The target is a hemerythrin-like domain-containing protein from Sphingomonadaceae, and the sequence used may be just one domain of it.

Target sequence: MDLDELRRQHAAIGLTARALEQAVSETYQPDGVARLRWQLARQLMTHVAFEDRIFYPTLKRSAEARTRDRATMLERELGALGDRFKAYMTDWSDARIRREWPAFCAETRPILNMLMDRIGQEDRLFDTLAHDRTIRHGTTARSA

Starting minibinder, 64 residues: MKKKKRKLDLDKLFSSDFGVFEEIIEKLVDEFLEEKKKKGEEPDLSEFTGDDLDEQMIDYLKSR

The two are predicted to dock like this:
Amino acid sequence: MDLDELRRQHAAIGLTARALEQAVSETYQPDGVARLRWQLARQLMTHVAFEDRIFYPTLKRSAEARTRDRATMLERELGALGDRFKAYMTDWSDARIRREWPAFCAETRPILNMLMDRIGQEDRLFDTLAHDRTIRHGTTARSA
Amino acid sequence: MKKKKRKLDLDKLFSSDFGVFEEIIEKLVDEFLEEKKKKGEEPDLSEFTGDDLDEQMIDYLKSR
């Protein structure tokens, strides 16, 4: 499992999310909003697809029950996030964005905050997994 | 000049069904992972880039 590549995907999503956040801070719609939205959609859906097929199945096979339980919970939360993002993309056509720019900005900011918070949670989980692997190699078999 | 002026707008293509967009992404990811498995290679996720993804999605739609 390549945690470094998943981190690179988080960084790419973060860059696109920040660019979109800057765009929606403008009083009037700037050029490139649709491109940023669909770039974010591609990056996020690709990332979720890899997590669903590789990352979360691997964690759900962990020998440690706490890791399996956390993976199940986080996977469920990811599904809910994906559903909310899909509804957001479906609700906002280019025509509606032009018509209702302030409302689009107001709805976009919480979506971006939600994505960034999730990425942060997953980055911290990746840190824990890398640390636990190091500990298991160095100090196995600690009996009470 | 410019490479391609008639670039399809994904919003127009998928505006009424983001689920089709997601389904295509999932199928492209599955094909990528299966190809790596057949070659006995670990998947390098950086090879699955967004630069050509629009064209791959269009090609997938045409092949159906």

The site on the target is mostly helical. Trp38, Met45, Phe50 and Met89 offer hydrophobic surface, alongside charged residues such as Arg42, Arg53, Lys86 and Asp94. All structures and binding outcomes here are computed predictions, not measurements. Each variant makes one swap in the binder and is compared with the parent, the best design up to that point.

## Variant 1: Phe32

The modeled complex suggests that tyrosine in place of Phe32, in the binder's first helix, tightens binding. Both rings rest against target Phe50, so this contact does not explain the gain. Elsewhere, binder Asp11 picks up a salt bridge to target Arg37, which may contribute. This variant becomes the parent.

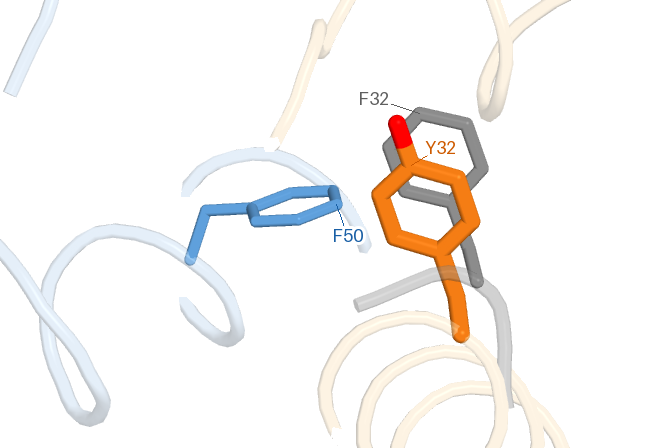
Tyrosine (orange) in place of binder Phe32 (gray), with target Phe50 (blue). In every panel, a dashed line is a polar contact in that particular model; the text follows the consensus of the predictions, so the two can differ.

## Variant 2: Ile25

Predicted binding with threonine in place of Ile25 is far worse than the parent's. From the first helix, isoleucine lies against target Met45 and Thr46, while threonine reaches only Met45. A smaller, more polar side chain probably covers this patch poorly. Ile25 stays.

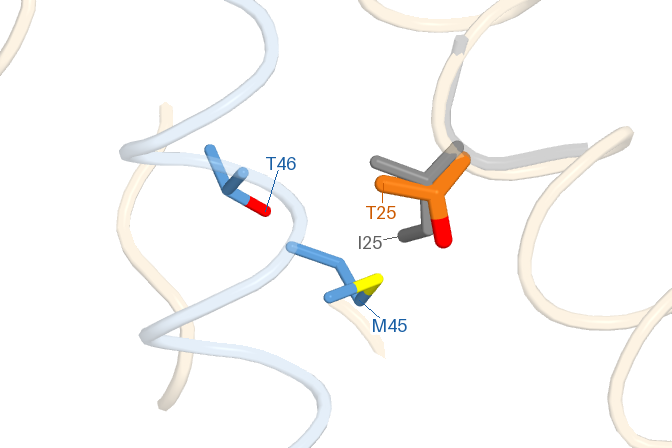
Threonine in place of binder Ile25, with target Met45 and Thr46.

## Variant 3: Glu26

From what the model says, arginine in place of Glu26 likely has little effect on binding. Either side chain touches target Arg53 from the first helix, and the new pairing of positive charges appears tolerated. Binder Leu10 and Asp11 also lose their respective contacts with target Trp38 and Arg37, at no evident net cost. The parent is kept.

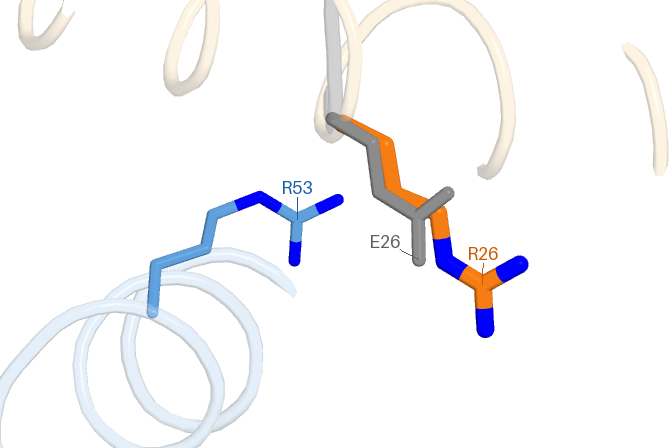
Arginine in place of binder Glu26, with target Arg53.

## Variant 4: Asp11

With alanine in place of Asp11, the modeled complex seems more loosely bound. This loop aspartate forms a salt bridge with target Arg37, touches Ser93 and hydrogen-bonds to the backbone of Asp94. Alanine only contacts target Trp38. Losing the polar interactions probably outweighs any relief from repulsion by Asp94, and the swap is dropped.

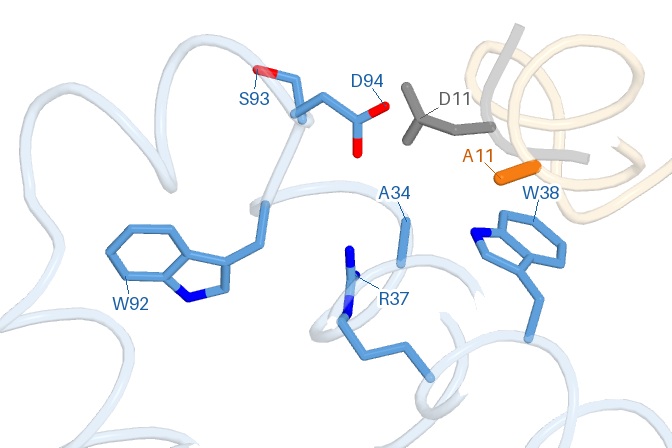
Alanine in place of binder Asp11, with target residues including Arg37, Trp38, Ser93 and Asp94.

## Variant 5: Ile25

The modeled complex suggests that methionine in place of Ile25 greatly loosens binding. Methionine meets target Met45 and Thr46 just as isoleucine does, so the contacts offer little explanation. Taken with the threonine result, this may mean the position needs both hydrophobicity and a compact, branched shape. The parent keeps isoleucine.

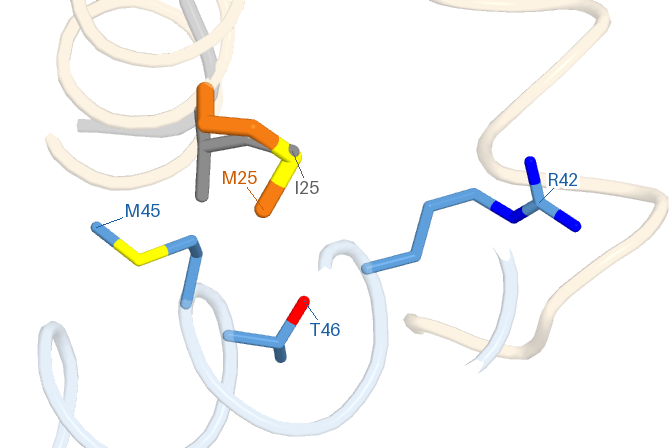
Methionine in place of binder Ile25, with target Arg42, Met45 and Thr46.

## Variant 6: Gly19

Computed binding with glutamate in place of Gly19 falls far below the parent's. Glycine, in the first helix, only grazes target Lys86, whereas glutamate lies against it and forms a salt bridge. That apparently favorable contact does not account for the result; perhaps fitting a side chain here disturbs the surrounding interface. Gly19 stays.

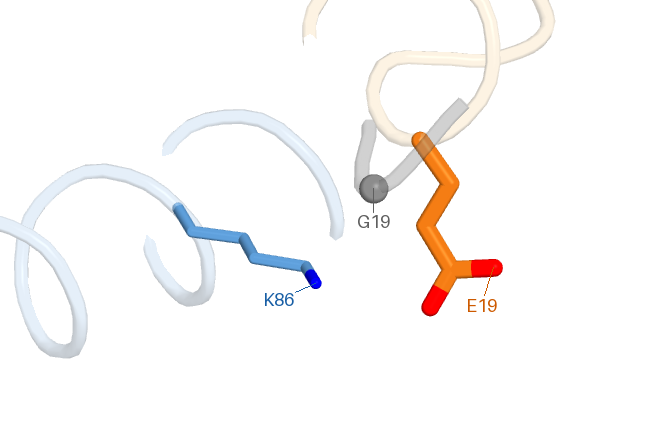
Glutamate in place of binder Gly19, with target Lys86.

## Variant 7: Val29

According to the model, isoleucine in place of Val29 likely leaves binding about the same. This first-helix position keeps its contacts with target Ala49 and Phe50 and now reaches Thr46 too. There seems to be room for an extra carbon but little reward for it, so valine is retained.

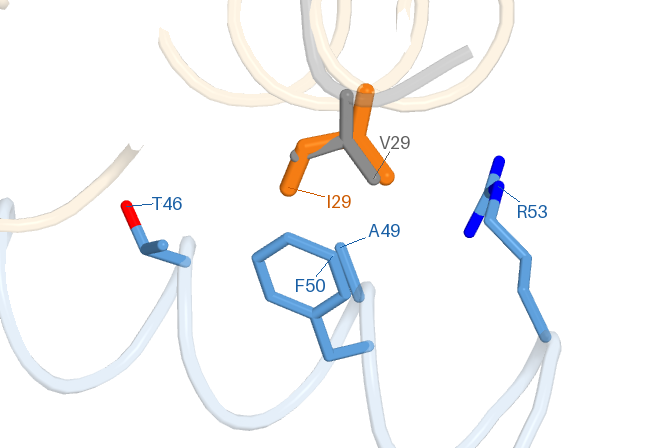
Isoleucine in place of binder Val29, with target Thr46, Ala49, Phe50 and Arg53.

## Variant 8: Phe18

With valine in place of Phe18, the predicted complex seems less tightly bound. The ring extends from the first helix to target Trp38, Ala41, Met45, Phe85, Lys86 and Met89. Valine loses Ala41, Met45 and Phe85, which suggests that it is too short to fill this largely hydrophobic pocket. Phe18 stays.

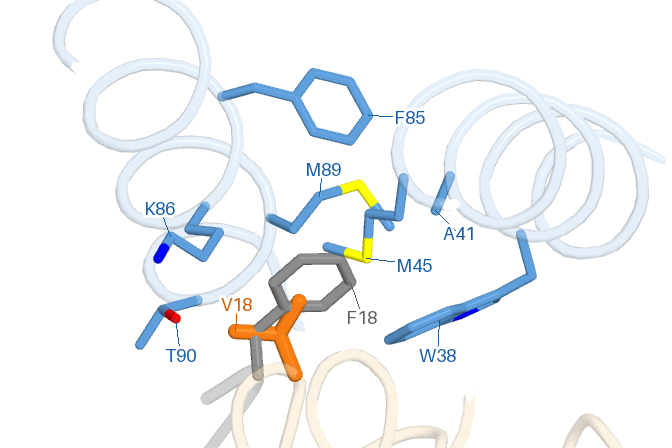
Valine in place of binder Phe18, with target residues including Trp38, Met45, Phe85 and Met89.

## Variant 9: Leu10

The modeled complex suggests that methionine in place of Leu10 does not appreciably change binding. Both residues lean on target Trp38 from a binder loop. Hydrophobic side chains of similar size appear interchangeable against this ring, and the parent is unchanged.

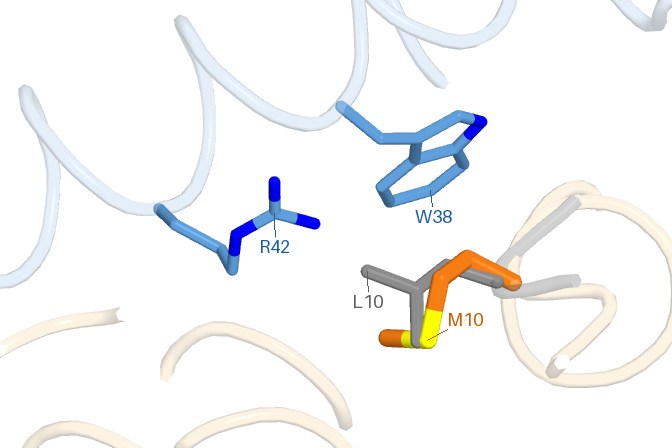
Methionine in place of binder Leu10, with target Trp38 and Arg42.

## Variant 10: Phe21

Binding with leucine in place of Phe21 is predicted to be much worse than the parent's. This first-helix phenylalanine contacts target Trp38, Ala41, Arg42 and Met45, and leucine keeps all but Met45. Hydrophobicity alone seems insufficient, and the ring's reach and flat face probably matter. The swap is not kept.

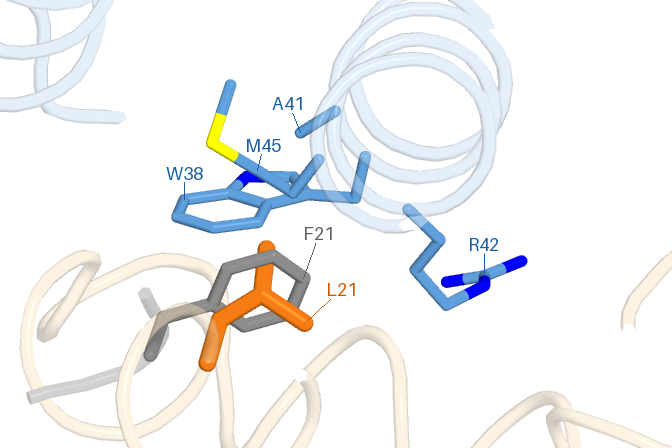
Leucine in place of binder Phe21, with target Trp38, Ala41, Arg42 and Met45.

## Variant 11: Leu10

From what the model says, alanine in place of Leu10 likely diminishes binding. Leucine's contact with target Trp38 disappears, and alanine finds no lasting partner. Since methionine is tolerated, this loop position seems to need enough nonpolar length to reach the tryptophan. Leu10 stays.

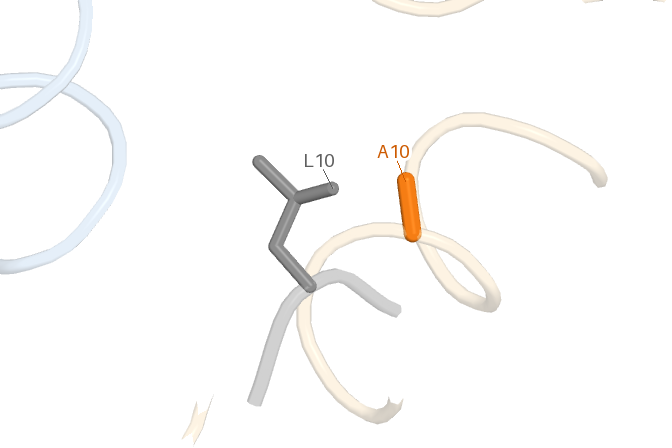
Alanine in place of binder Leu10, with the old binder overlaid on the new pose and no target residue near enough to draw.

## Variant 12: Asp11

With glutamate in place of Asp11, the computed complex seems more loosely bound. The charge is conserved, yet the salt bridge to target Arg37 and the hydrogen bond to the target's Asp94 backbone are lost, while Asp94's like charge stays close. As alanine also fares worse, both length and charge probably count. Aspartate is retained.

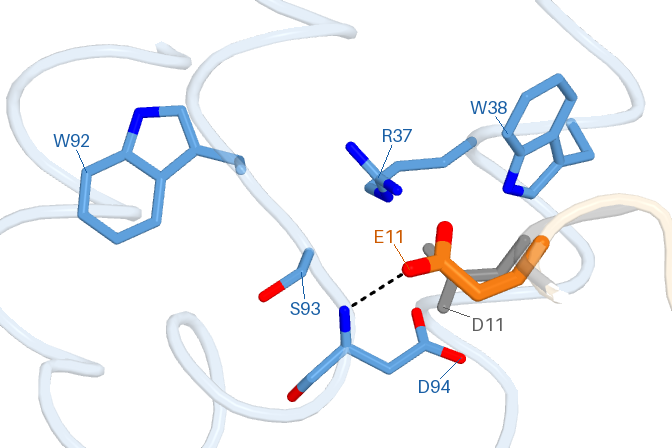
Glutamate in place of binder Asp11, with target residues including Arg37, Ser93 and Asp94.

## Variant 13: Phe18

The modeled complex suggests that histidine in place of Phe18 sharply weakens binding. Histidine makes no stable contact with the target, giving up the pocket around Met45 and Phe85, while binder Leu8 and Leu13 come against target Trp38. Together with valine, this implies that the pocket favors a side chain both large and nonpolar. The parent stands.

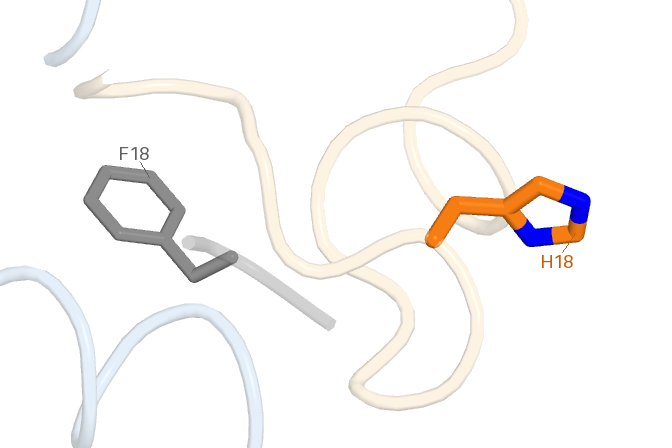
Histidine in place of binder Phe18, with the old binder overlaid on the new pose and no target residue near enough to draw.

## Variant 14: Leu53

Predicted binding with valine in place of Leu53 is better than the parent's. Both residues touch target Arg42 from the binder's second helix, so the local contacts give no clear reason. Binder Asp9 is no longer close to target Asp94, which may ease repulsion. This variant, which also carries Tyr32, becomes the parent.

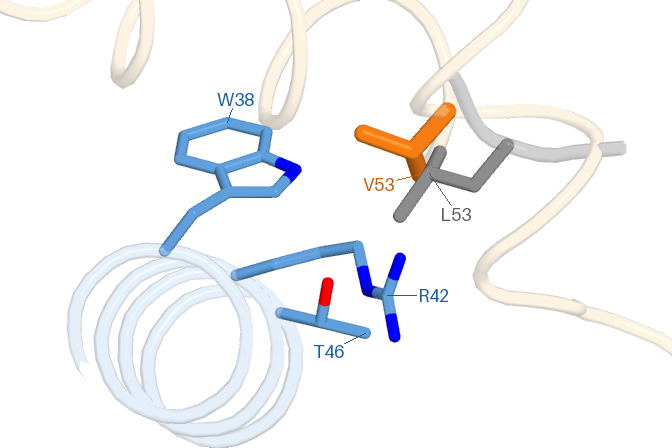
Valine in place of binder Leu53, with target Trp38, Arg42 and Thr46.

## Variant 15: Val29

The model indicates that phenylalanine in place of Val29 likely diminishes binding a great deal. The ring keeps target Ala49 and Phe50 and adds Arg53 and Ile54, but binder Tyr32 and Leu33 both lose their hold on Phe50. Unlike isoleucine, it seems bulky enough to crowd out its neighbors. Val29 stays.

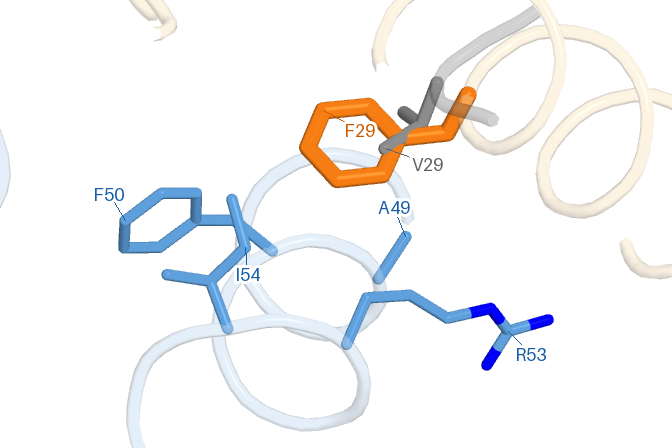
Phenylalanine in place of binder Val29, with target Ala49, Phe50, Arg53 and Ile54.

## Variant 16: Phe14

With glutamate in place of Phe14, the modeled complex seems more tightly bound. The loop phenylalanine contacts target Ala34, Arg37, Trp38 and Met89, whereas glutamate just brushes Trp38. The gain may come from the loop resettling: binder Asp11 now forms a salt bridge with target Arg35, and binder Leu10 reaches target Gln39. The swap is carried forward.

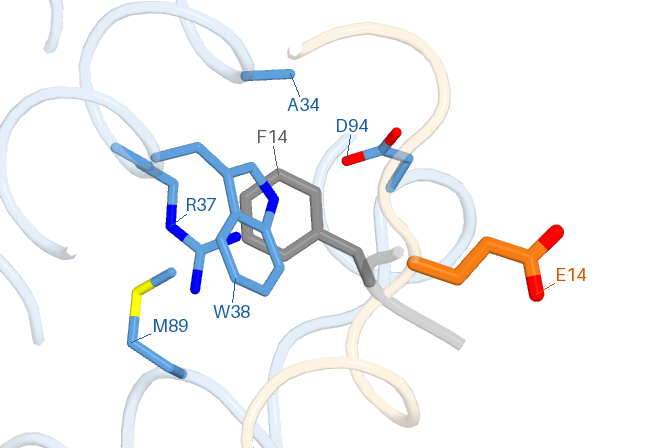
Glutamate in place of binder Phe14, with target Ala34, Arg37, Trp38, Met89 and Asp94.

## The resulting design

The best design has glutamate in place of Phe14, tyrosine in place of Phe32 and valine in place of Leu53. It is predicted to bind far better than the starting design, and its interface is modeled with confidence.

Final sequence: MKKKKRKLDLDKLESSDFGVFEEIIEKLVDEYLEEKKKKGEEPDLSEFTGDDVDEQMIDYLKSR

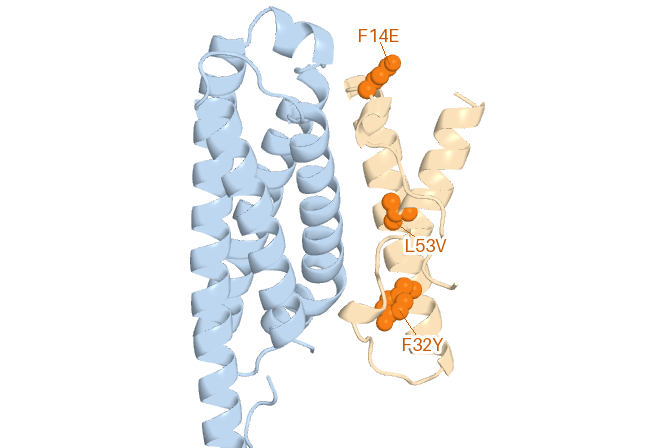
The whole final complex, with the target pale blue, the binder pale orange and the side chains that differ from the start as orange spheres.

## What the target wants

The predictions favor a hydrophobic face on the binder's first helix. Phenylalanines at 18 and 21 sit around target Trp38, and isoleucine at 25 covers target Met45 and Thr46. Valine or isoleucine at 29 leaves room for binder Tyr32 and Leu33 to meet target Phe50.

In the binder's preceding loop, they favor leucine or methionine at 10, aspartate at 11 within reach of a target arginine, and glutamate over phenylalanine at 14. In the second helix, valine is preferred to leucine at 53.

The predictions argue against smaller or more polar residues at binder positions 18, 21 and 25, as well as methionine at 25, a bulky ring at 29, alanine at 10 and glutamate in place of Gly19. Extra contacts, even a new salt bridge, do not by themselves ensure tighter predicted binding.